# Mutating a nanobody against gluconokinase

## The starting design

The starting design was a 113-residue nanobody modelled against gluconokinase, the enzyme that phosphorylates gluconate. All structures here were computed, and every effect on binding is a prediction, not a measurement.

Target sequence: MAGQSIIIMGVSGCGKSSVGAAIANALGAKFIDGDDLHPRANIQKMASGQPLDDNDRAPWLERLNDAAYSLRHKNEVGLIVCSSLKRRYRDRLRQDNPEMLFLYMKGSFDVILERLKARAGHFMPTDLLKSQFEALEEPAANETDVVSIDIDGDFDEVVARGLAALRNAGVVSRR

Starting nanobody: DVQLVESGGGLVQPGGSLRLSCAASESTLRLFDMAWYRQGPGEQRELVAVIFDDHVIAYADSVKGRFTISRDNAKNMVYLLMSNLRPEDTAVYYCNRLGAGPWGQGTQVTVSS

In silico complex, binder last:
């Protein structure tokens, strides 16, 4: 089997890292936290409390793209956590990575809000969640490399949905 | 289950600062949304700050601009830097996986008026 890169995408609070790690373990795949690949300048900017803009994201997306490229050329399977909320970010990641898949952890505003409110109480910062959904450009029908799963369910159910969706898309376990 | 141990509380004057620490027993802390909560006398436990697995951060309105949550995944630590403390910040502070785990004993913060 050739190498395979998979981007785990979705809004904050959808469980990208925990579900992604469980899926990676089940597949015998590498697990890569996309935030570990920020250039030093981005780390410093975020530490100062400043939000990143698209000029800041460009070199970061390049590093994520290179990581996916490396997986293919090393004949490895890897899952990369990256929110990937906008189409142009997904396009940059898929550039020269025709084998790339995106696993979109899809949850409605209400589903994610309810999950957060169940533990956080009524203070939960709905403005943050609103901004995540405002930034989200849902994968379009012509993004045929995107596989969506519904996150409305318990952890094991969501992991099972992700594994099944990736398997149906042709991802093979390396265990 | 992940065991979380809070520390760094104490008695401080209004306007003072404290840094709370949360140590995890498991090396998988980076996989979870992490949060600080507090419970004042006779009150319900409330969320103070959250840091998601993708490092997005949110704060309760009452602490915005004064508190900073951070995480050090390599050390399995979560921190809460509290600045410009007020008497109403007096509470037991708890670290928890956002909505997921058992609660620890917490660490007491007392801001004397």
């Amino acid at each position: 089997m050739a190498g395979q890169s998979i981007i785990i995408m979705g809004v904050s609070g959808c469980g990208k890292s925990s579900v992604g790690a469980a899926i990676a373990n089940a597949l015998g795949a590498k697990f890569i936290d996309g935030d570990d690949l920020h250039p030093r300048a981005n780390i410093q900017k975020m530490a100062s409390g400043q939000p990143l803009d698209d000029n800041d994201r460009a070199p970061w997306l390049e590093r994520l793209n290179d990581a996916a490229y490396s997986l293919r050329h090393k004949n490895e399977v890897g899952l990369i956590v990256c929110s990937s909320l906008k189409r142009r970010y997904r396009d940059r990641l898929r550039q020269d990575n025709p084998e790339m898949l995106f696993l979109y952890m899809k949850g409605s505003f209400d589903v994610i809000l309810e999950r957060l409110k169940a533990r956080a109480g009524h203070f939960m910062p709905t403005d943050l969640l609103k901004s995540q959904f405002e930034a989200l450009e849902e994968p379009a029908a012509n993004e045929t490399d995107v596989v969506s799963i519904d996150i409305d369910g318990d952890f094991d159910e969501v992991v099972a949905r992700g594994l099944a969706a990736l398997r149906n898309a042709g991802v093979v376990s390396r265990r | 289950d992940v065991q979380l141990v809070e520390s760094g509380g104490g008695l401080v004057q209004p306007g003072g600062s404290l840094r709370l620490s949360c140590a995890a027993s498991e090396s998988t802390l980076r996989l979870f949304d992490m949060a600080w909560y507090r419970q004042g006398p006779g009150e319900q436990r409330e969320l103070v700050a959250v840091i998601f697995d993708d490092h997005v951060i949110a704060y309760a309105d009452s602490v915005k601009g004064r508190f900073t949550i951070s995480r050090d995944n390599a050390k399995n630590m979560v921190y809460l830097l509290m600045s410009n403390l007020r008497p109403e910040d007096t509470a037991v502070y708890y670290c928890n996986r956002l909505g997921a785990g058992p609660w620890g004993q917490g660490t007491q913060v007392t801001v004397s008026s």

Numbering runs sequentially along each chain, without an antibody scheme. The binder's CDR2 loop made much of the interface: Phe52 lay against target Ser12, Gly13, Leu116 and Leu128, Asp53 hydrogen-bonded to target Ser17, and Asp54 formed a salt bridge with target Lys16. In CDR1, Leu31 rested on target Ser17, Ser18, Ala21 and Phe31. From the framework, Tyr37 hydrogen-bonded to the backbone of target Arg119.

## Aspartate 33 to histidine and tyrosine 59 to phenylalanine

This variant was a poorer predicted binder than the start, which remained the running best. In CDR1, His33 pressed on target Gly13, which aspartate had only grazed, while in CDR2, Phe59 lost tyrosine's faint contact with target Phe123. Neither small change clearly explained the decline.

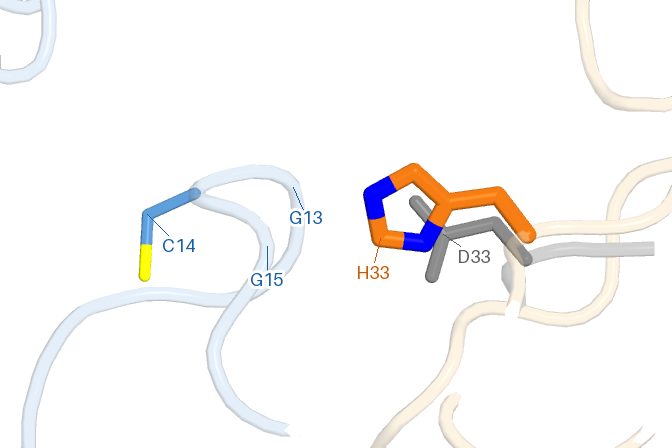
Aspartate 33 to histidine near target Gly13, Cys14 and Gly15, with the old side chain gray, the new one orange and target residues blue. In every panel, a dashed line is a polar contact in that particular model; the text follows the consensus of the predictions, so the two can differ.

## Valine 56 to asparagine

The modelled interface improved, and this variant became the running best. Valine in CDR2 had leaned on target Ser12 and Leu128. Asparagine kept the leucine contact and hydrogen-bonded to the serine, although binder Phe52 lost touch with target Leu116. An amide may suit this partly polar spot better than a branched hydrocarbon.

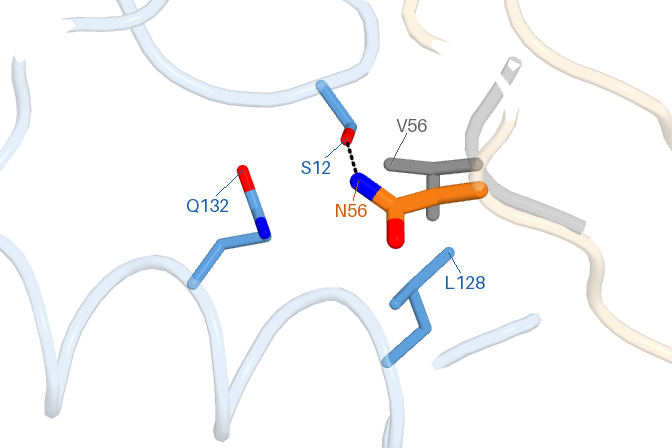
Valine 56 to asparagine beside target Ser12, Leu128 and Gln132.

## Phenylalanine 52 to tryptophan and alanine 58 to valine

Predicted affinity was far lower than for the running best, and both mutations were dropped. Trp52 added contacts with target Leu116 and Pro125, and Val58 kept alanine's partners, target Pro125 and Leu128. However, binder Tyr37 lost its hydrogen bond to target Arg119. Two enlarged side chains on one patch may have crowded the interface.

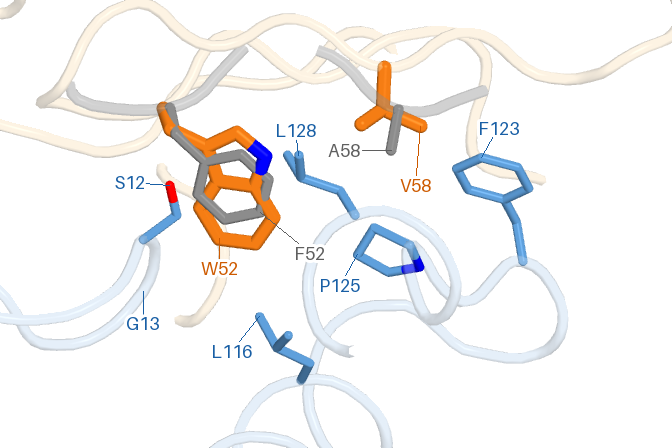
Phenylalanine 52 to tryptophan and alanine 58 to valine among target Ser12, Leu116, Pro125 and Leu128.

## Phenylalanine 52 to leucine and asparagine 56 to serine

The pair gave a much poorer predicted binder and was discarded. The nanobody could not be placed reliably on the target, so its new contacts were unknown. Shrinking both side chains plausibly removed support around target Ser12 and Leu128.

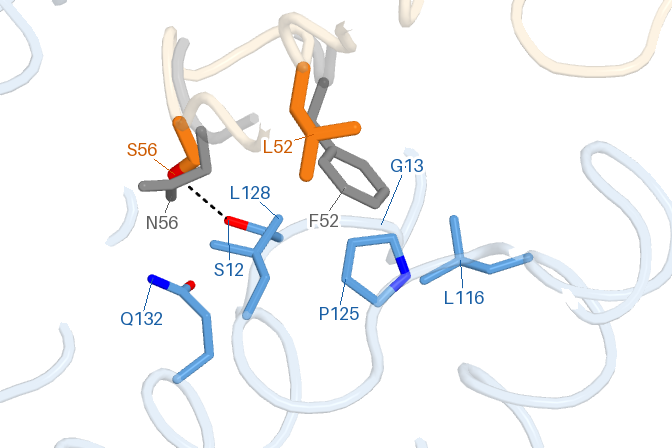
Phenylalanine 52 to leucine and asparagine 56 to serine, with target Ser12, Gly13, Leu116 and Leu128.

## Aspartate 54 to asparagine and histidine 55 to arginine

Predicted affinity was about the same, so the running best stood. Asn54 gave up aspartate's salt bridge to target Lys16 and hydrogen bond to target Ser12. Arg55 formed a salt bridge with target Asp35, histidine's former hydrogen-bond partner, and reached target Met46. Gains may have offset losses, but the nanobody also shifted, blurring each mutation's contribution.

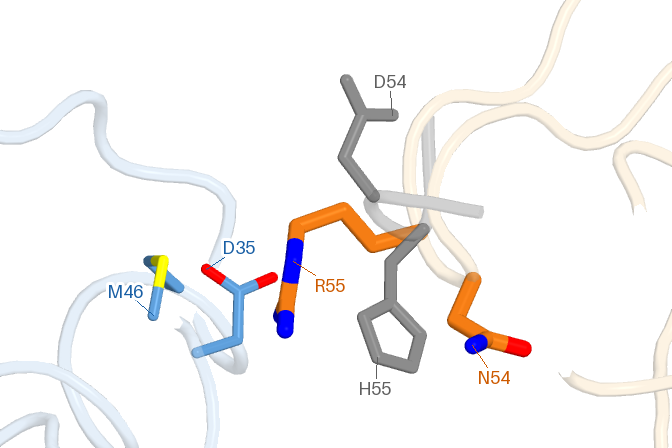
Aspartate 54 to asparagine and histidine 55 to arginine near target Asp35 and Met46, with the old binder laid onto the new pose.

## Leucine 98 to phenylalanine

This CDR3 mutation left predicted binding essentially unchanged and was not adopted. Leu98 had made a backbone hydrogen bond to target Arg119, whereas phenylalanine lay against target Leu116, Arg119 and Ala120. The added packing may only have compensated for the missing bond.

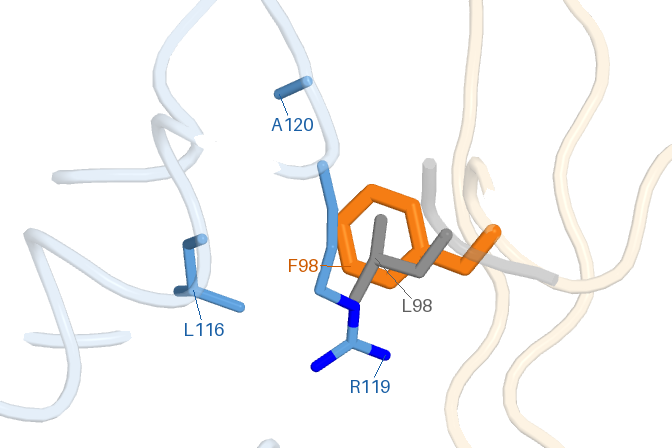
Leucine 98 to phenylalanine beside target Leu116, Arg119 and Ala120.

## Aspartate 33 to glutamate

The modelled interface deteriorated, and aspartate stayed. The longer acid merely brushed target Gly13 and Gly15, much as aspartate had brushed Gly13. Target Arg119 gained contacts with binder Gly101 and Trp103 but lost its hydrogen bond to binder Tyr37, possibly an unfavorable exchange.

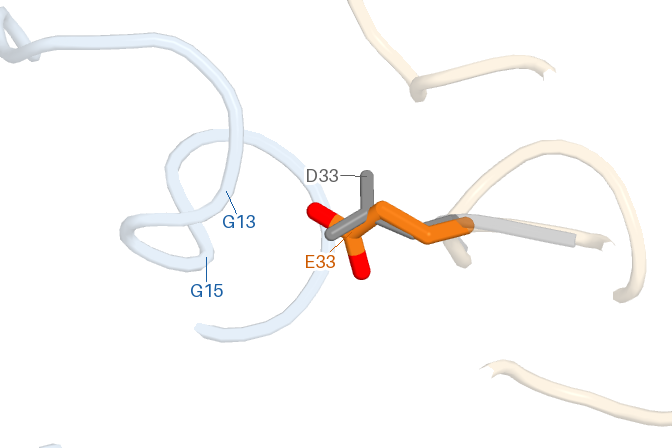
Aspartate 33 to glutamate near target Gly13 and Gly15.

## Arginine 30 to tyrosine and leucine 98 to phenylalanine

Predicted affinity was higher, and both mutations joined Asn56 in the running best. Binder Arg30 had formed salt bridges with the target's Asp33 and Asp36; tyrosine instead settled against target Phe31. Phe98 covered target Leu116, Arg119, Ala120 and Met124, this time keeping the backbone hydrogen bond to Arg119. The binder's own Asp33 now lay against that arginine in a salt bridge, and framework Lys64 paired with target Asp127.

Since Phe98 alone had made little difference, the gain appeared to need Tyr30, either by itself or in combination. Aromatic rings on two separate nonpolar patches may have seated the nanobody better.

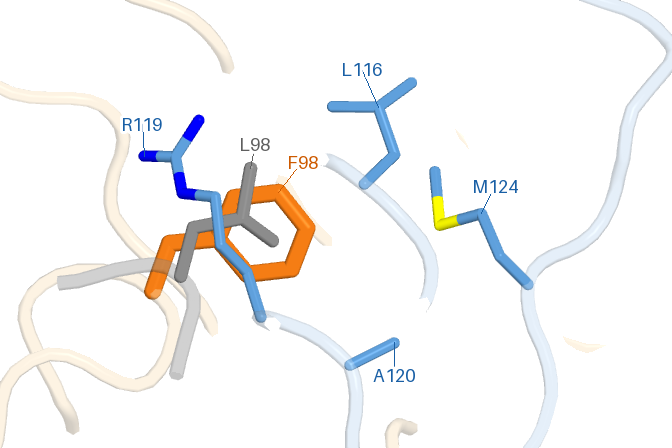
Leucine 98 to phenylalanine with target Leu116, Arg119, Ala120 and Met124.

## Glycine 99 to leucine

The result was a poorer predicted binder than the new running best, so glycine was retained. It had scarcely reached target Arg119, while leucine made contact with target Arg115 and Leu116. Yet binder Tyr30 left target Phe31, and binder Asp33 left target Arg119. Making room for leucine in CDR3 may have disturbed CDR1.

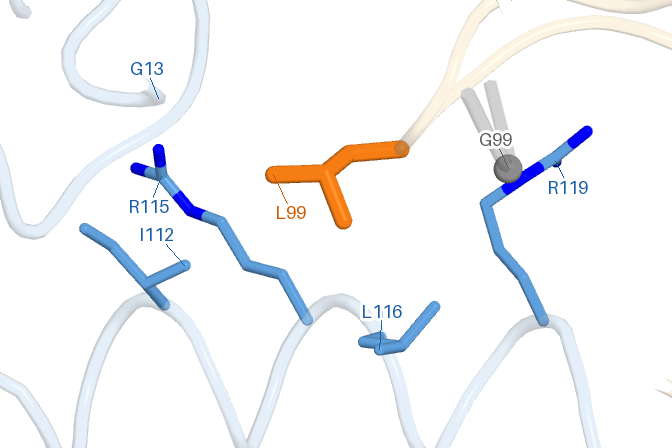
Glycine 99 to leucine near target Arg115, Leu116 and Arg119, with the old binder laid onto the new pose.

## Isoleucine 57 to threonine and phenylalanine 98 to isoleucine

The modelled interface deteriorated sharply, and neither mutation was kept. Either residue at position 57 only skimmed target Leu128. Of phenylalanine's partners, Ile98 retained just target Leu116, and binder Tyr30 and Asp33 again lost their contacts. Removing the ring seemed the likelier cause, though this variant did not isolate it.

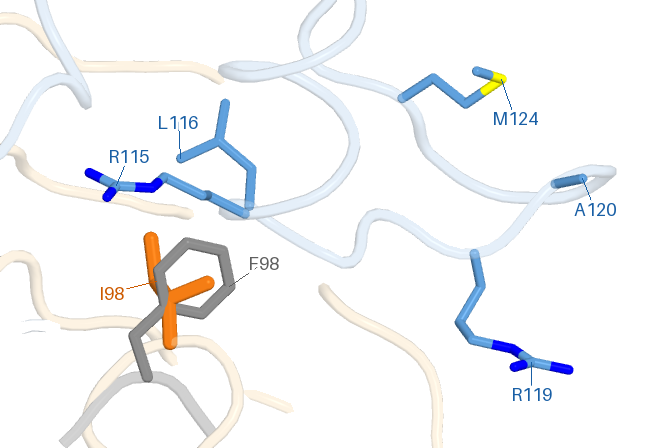
Phenylalanine 98 to isoleucine among target Leu116, Arg119, Ala120 and Met124.

## Leucine 31 to isoleucine and aspartate 33 to glutamate

These conservative mutations gave much lower predicted affinity and were rejected. Ile31 still touched target Ser17, Ala21 and Phe31. Glu33 preserved the salt bridge to target Arg119 but no longer packed against it, and binder Tyr37 lost contact with target Ala120. Such modest differences did not account for so large a decline.

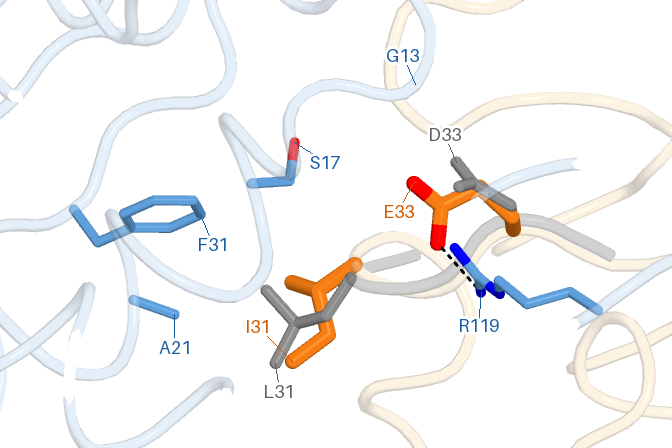
Leucine 31 to isoleucine and aspartate 33 to glutamate, with target Ser17, Ala21, Phe31 and Arg119.

## Asparagine 56 to threonine

Threonine made a far poorer predicted binder, so asparagine remained. Both hydrogen-bonded to target Ser12 and touched target Leu128, so that bond alone could not explain asparagine's advantage. Threonine, like the original valine, branches next to the backbone and pressed on Ser12, suggesting that this shape fitted poorly. Binder Lys64 also lost its salt bridge to target Asp127, and binder Phe98 its contact with target Met124.

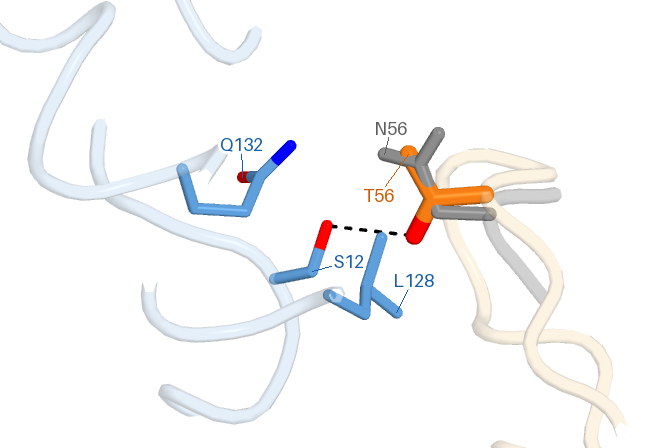
Asparagine 56 to threonine beside target Ser12, Leu128 and Gln132.

## Tyrosine 59 to glycine

Predicted affinity held roughly level, and the running best was unchanged. Both residues made only glancing contact with target Pro125, so the ring probably contributed little to the interface. Binder Phe98 lost its backbone hydrogen bond to target Arg119 without evident cost.

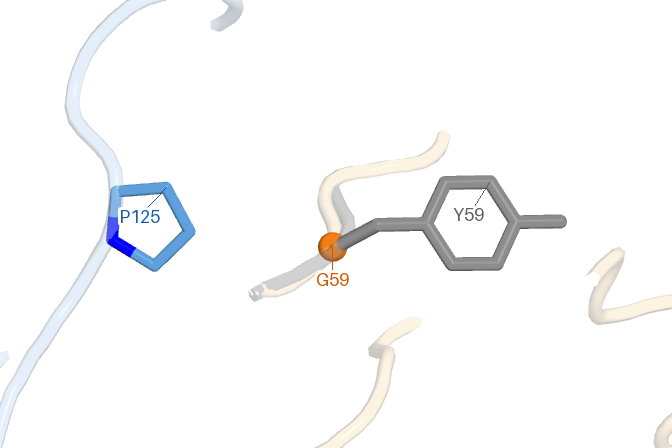
Tyrosine 59 to glycine near target Pro125.

## Phenylalanine 52 to tyrosine

With this added hydroxyl the modelled interface deteriorated greatly, and phenylalanine was kept. Tyrosine still met target Ser12, Gly13 and Leu128 but lost Leu116, while binder Tyr30 and Asp33 parted from target Phe31 and Arg119. The leucine-lined site may have had neither room nor a polar partner for the hydroxyl.

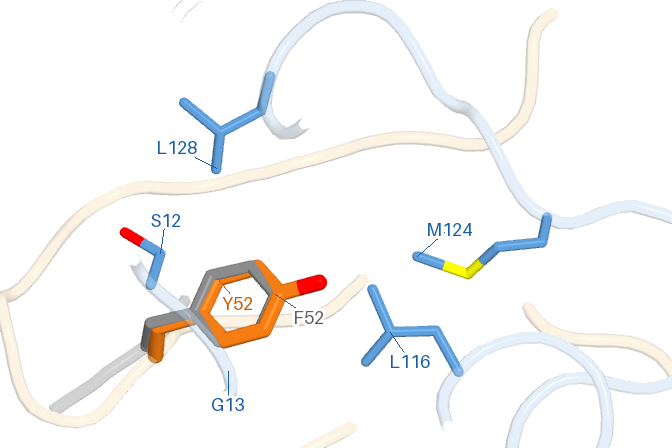
Phenylalanine 52 to tyrosine among target Ser12, Gly13, Leu116, Met124 and Leu128.

## Aspartate 54 to serine and isoleucine 57 to valine

Predicted affinity was far lower, and the variant was set aside. No dependable binding arrangement emerged. Ile57 had hardly touched target Leu128, whereas Asp54 had bonded to target Ser12 and Lys16. Losing the charge was a plausible cause, unproven in a double mutation; its earlier, tolerated loss had come with a new salt bridge from binder Arg55.

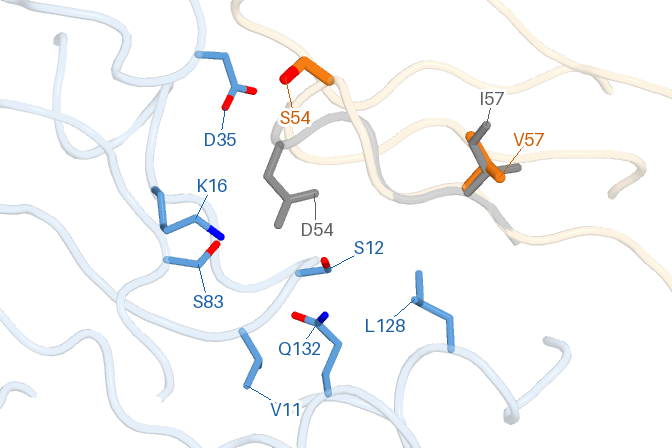
Aspartate 54 to serine and isoleucine 57 to valine near target Ser12, Lys16 and Leu128, with the variant laid onto the earlier design's pose.

## The final design

The best design overall carried arginine 30 to tyrosine, valine 56 to asparagine and leucine 98 to phenylalanine. It was a far better predicted binder than the start, with a confidently modelled interface.

Final nanobody: DVQLVESGGGLVQPGGSLRLSCAASESTLYLFDMAWYRQGPGEQRELVAVIFDDHNIAYADSVKGRFTISRDNAKNMVYLLMSNLRPEDTAVYYCNRFGAGPWGQGTQVTVSS

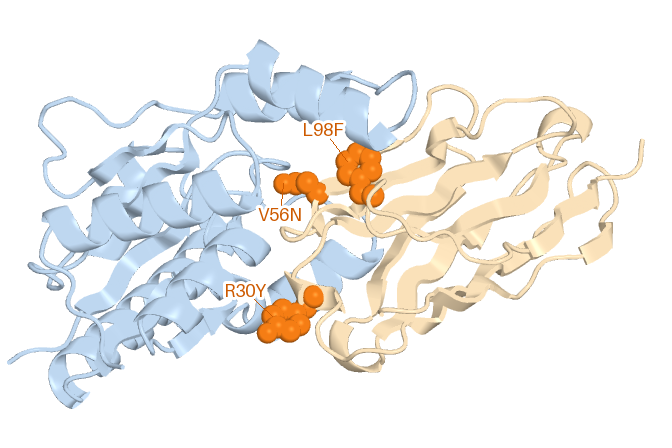
The whole final complex, with the target pale blue, the binder pale orange and side chains that differ from the start as orange spheres.

## What this target wants from a binder

The predictions favor a closely fitted CDR2: phenylalanine at 52 against target Leu116 and Leu128, asparagine at 56 beside target Ser12, and aspartate at 54 facing target Lys16. Binder Asp53 and Tyr37 add hydrogen bonds, though neither was varied. Beyond CDR2, the favored combination is Tyr30 on target Phe31 and Phe98 on target Leu116, Ala120 and Met124, with the binder's short Asp33 meeting target Arg119. Binder position 59 appears tolerant.

The predictions disfavor tyrosine at binder position 52, valine or threonine at 56, glutamate at 33 and leucine at 99. Tryptophan or leucine at 52, serine at 54 and isoleucine at 98 also fared badly, but were tried only in pairs. Extra contacts at one position should be weighed against those displaced elsewhere.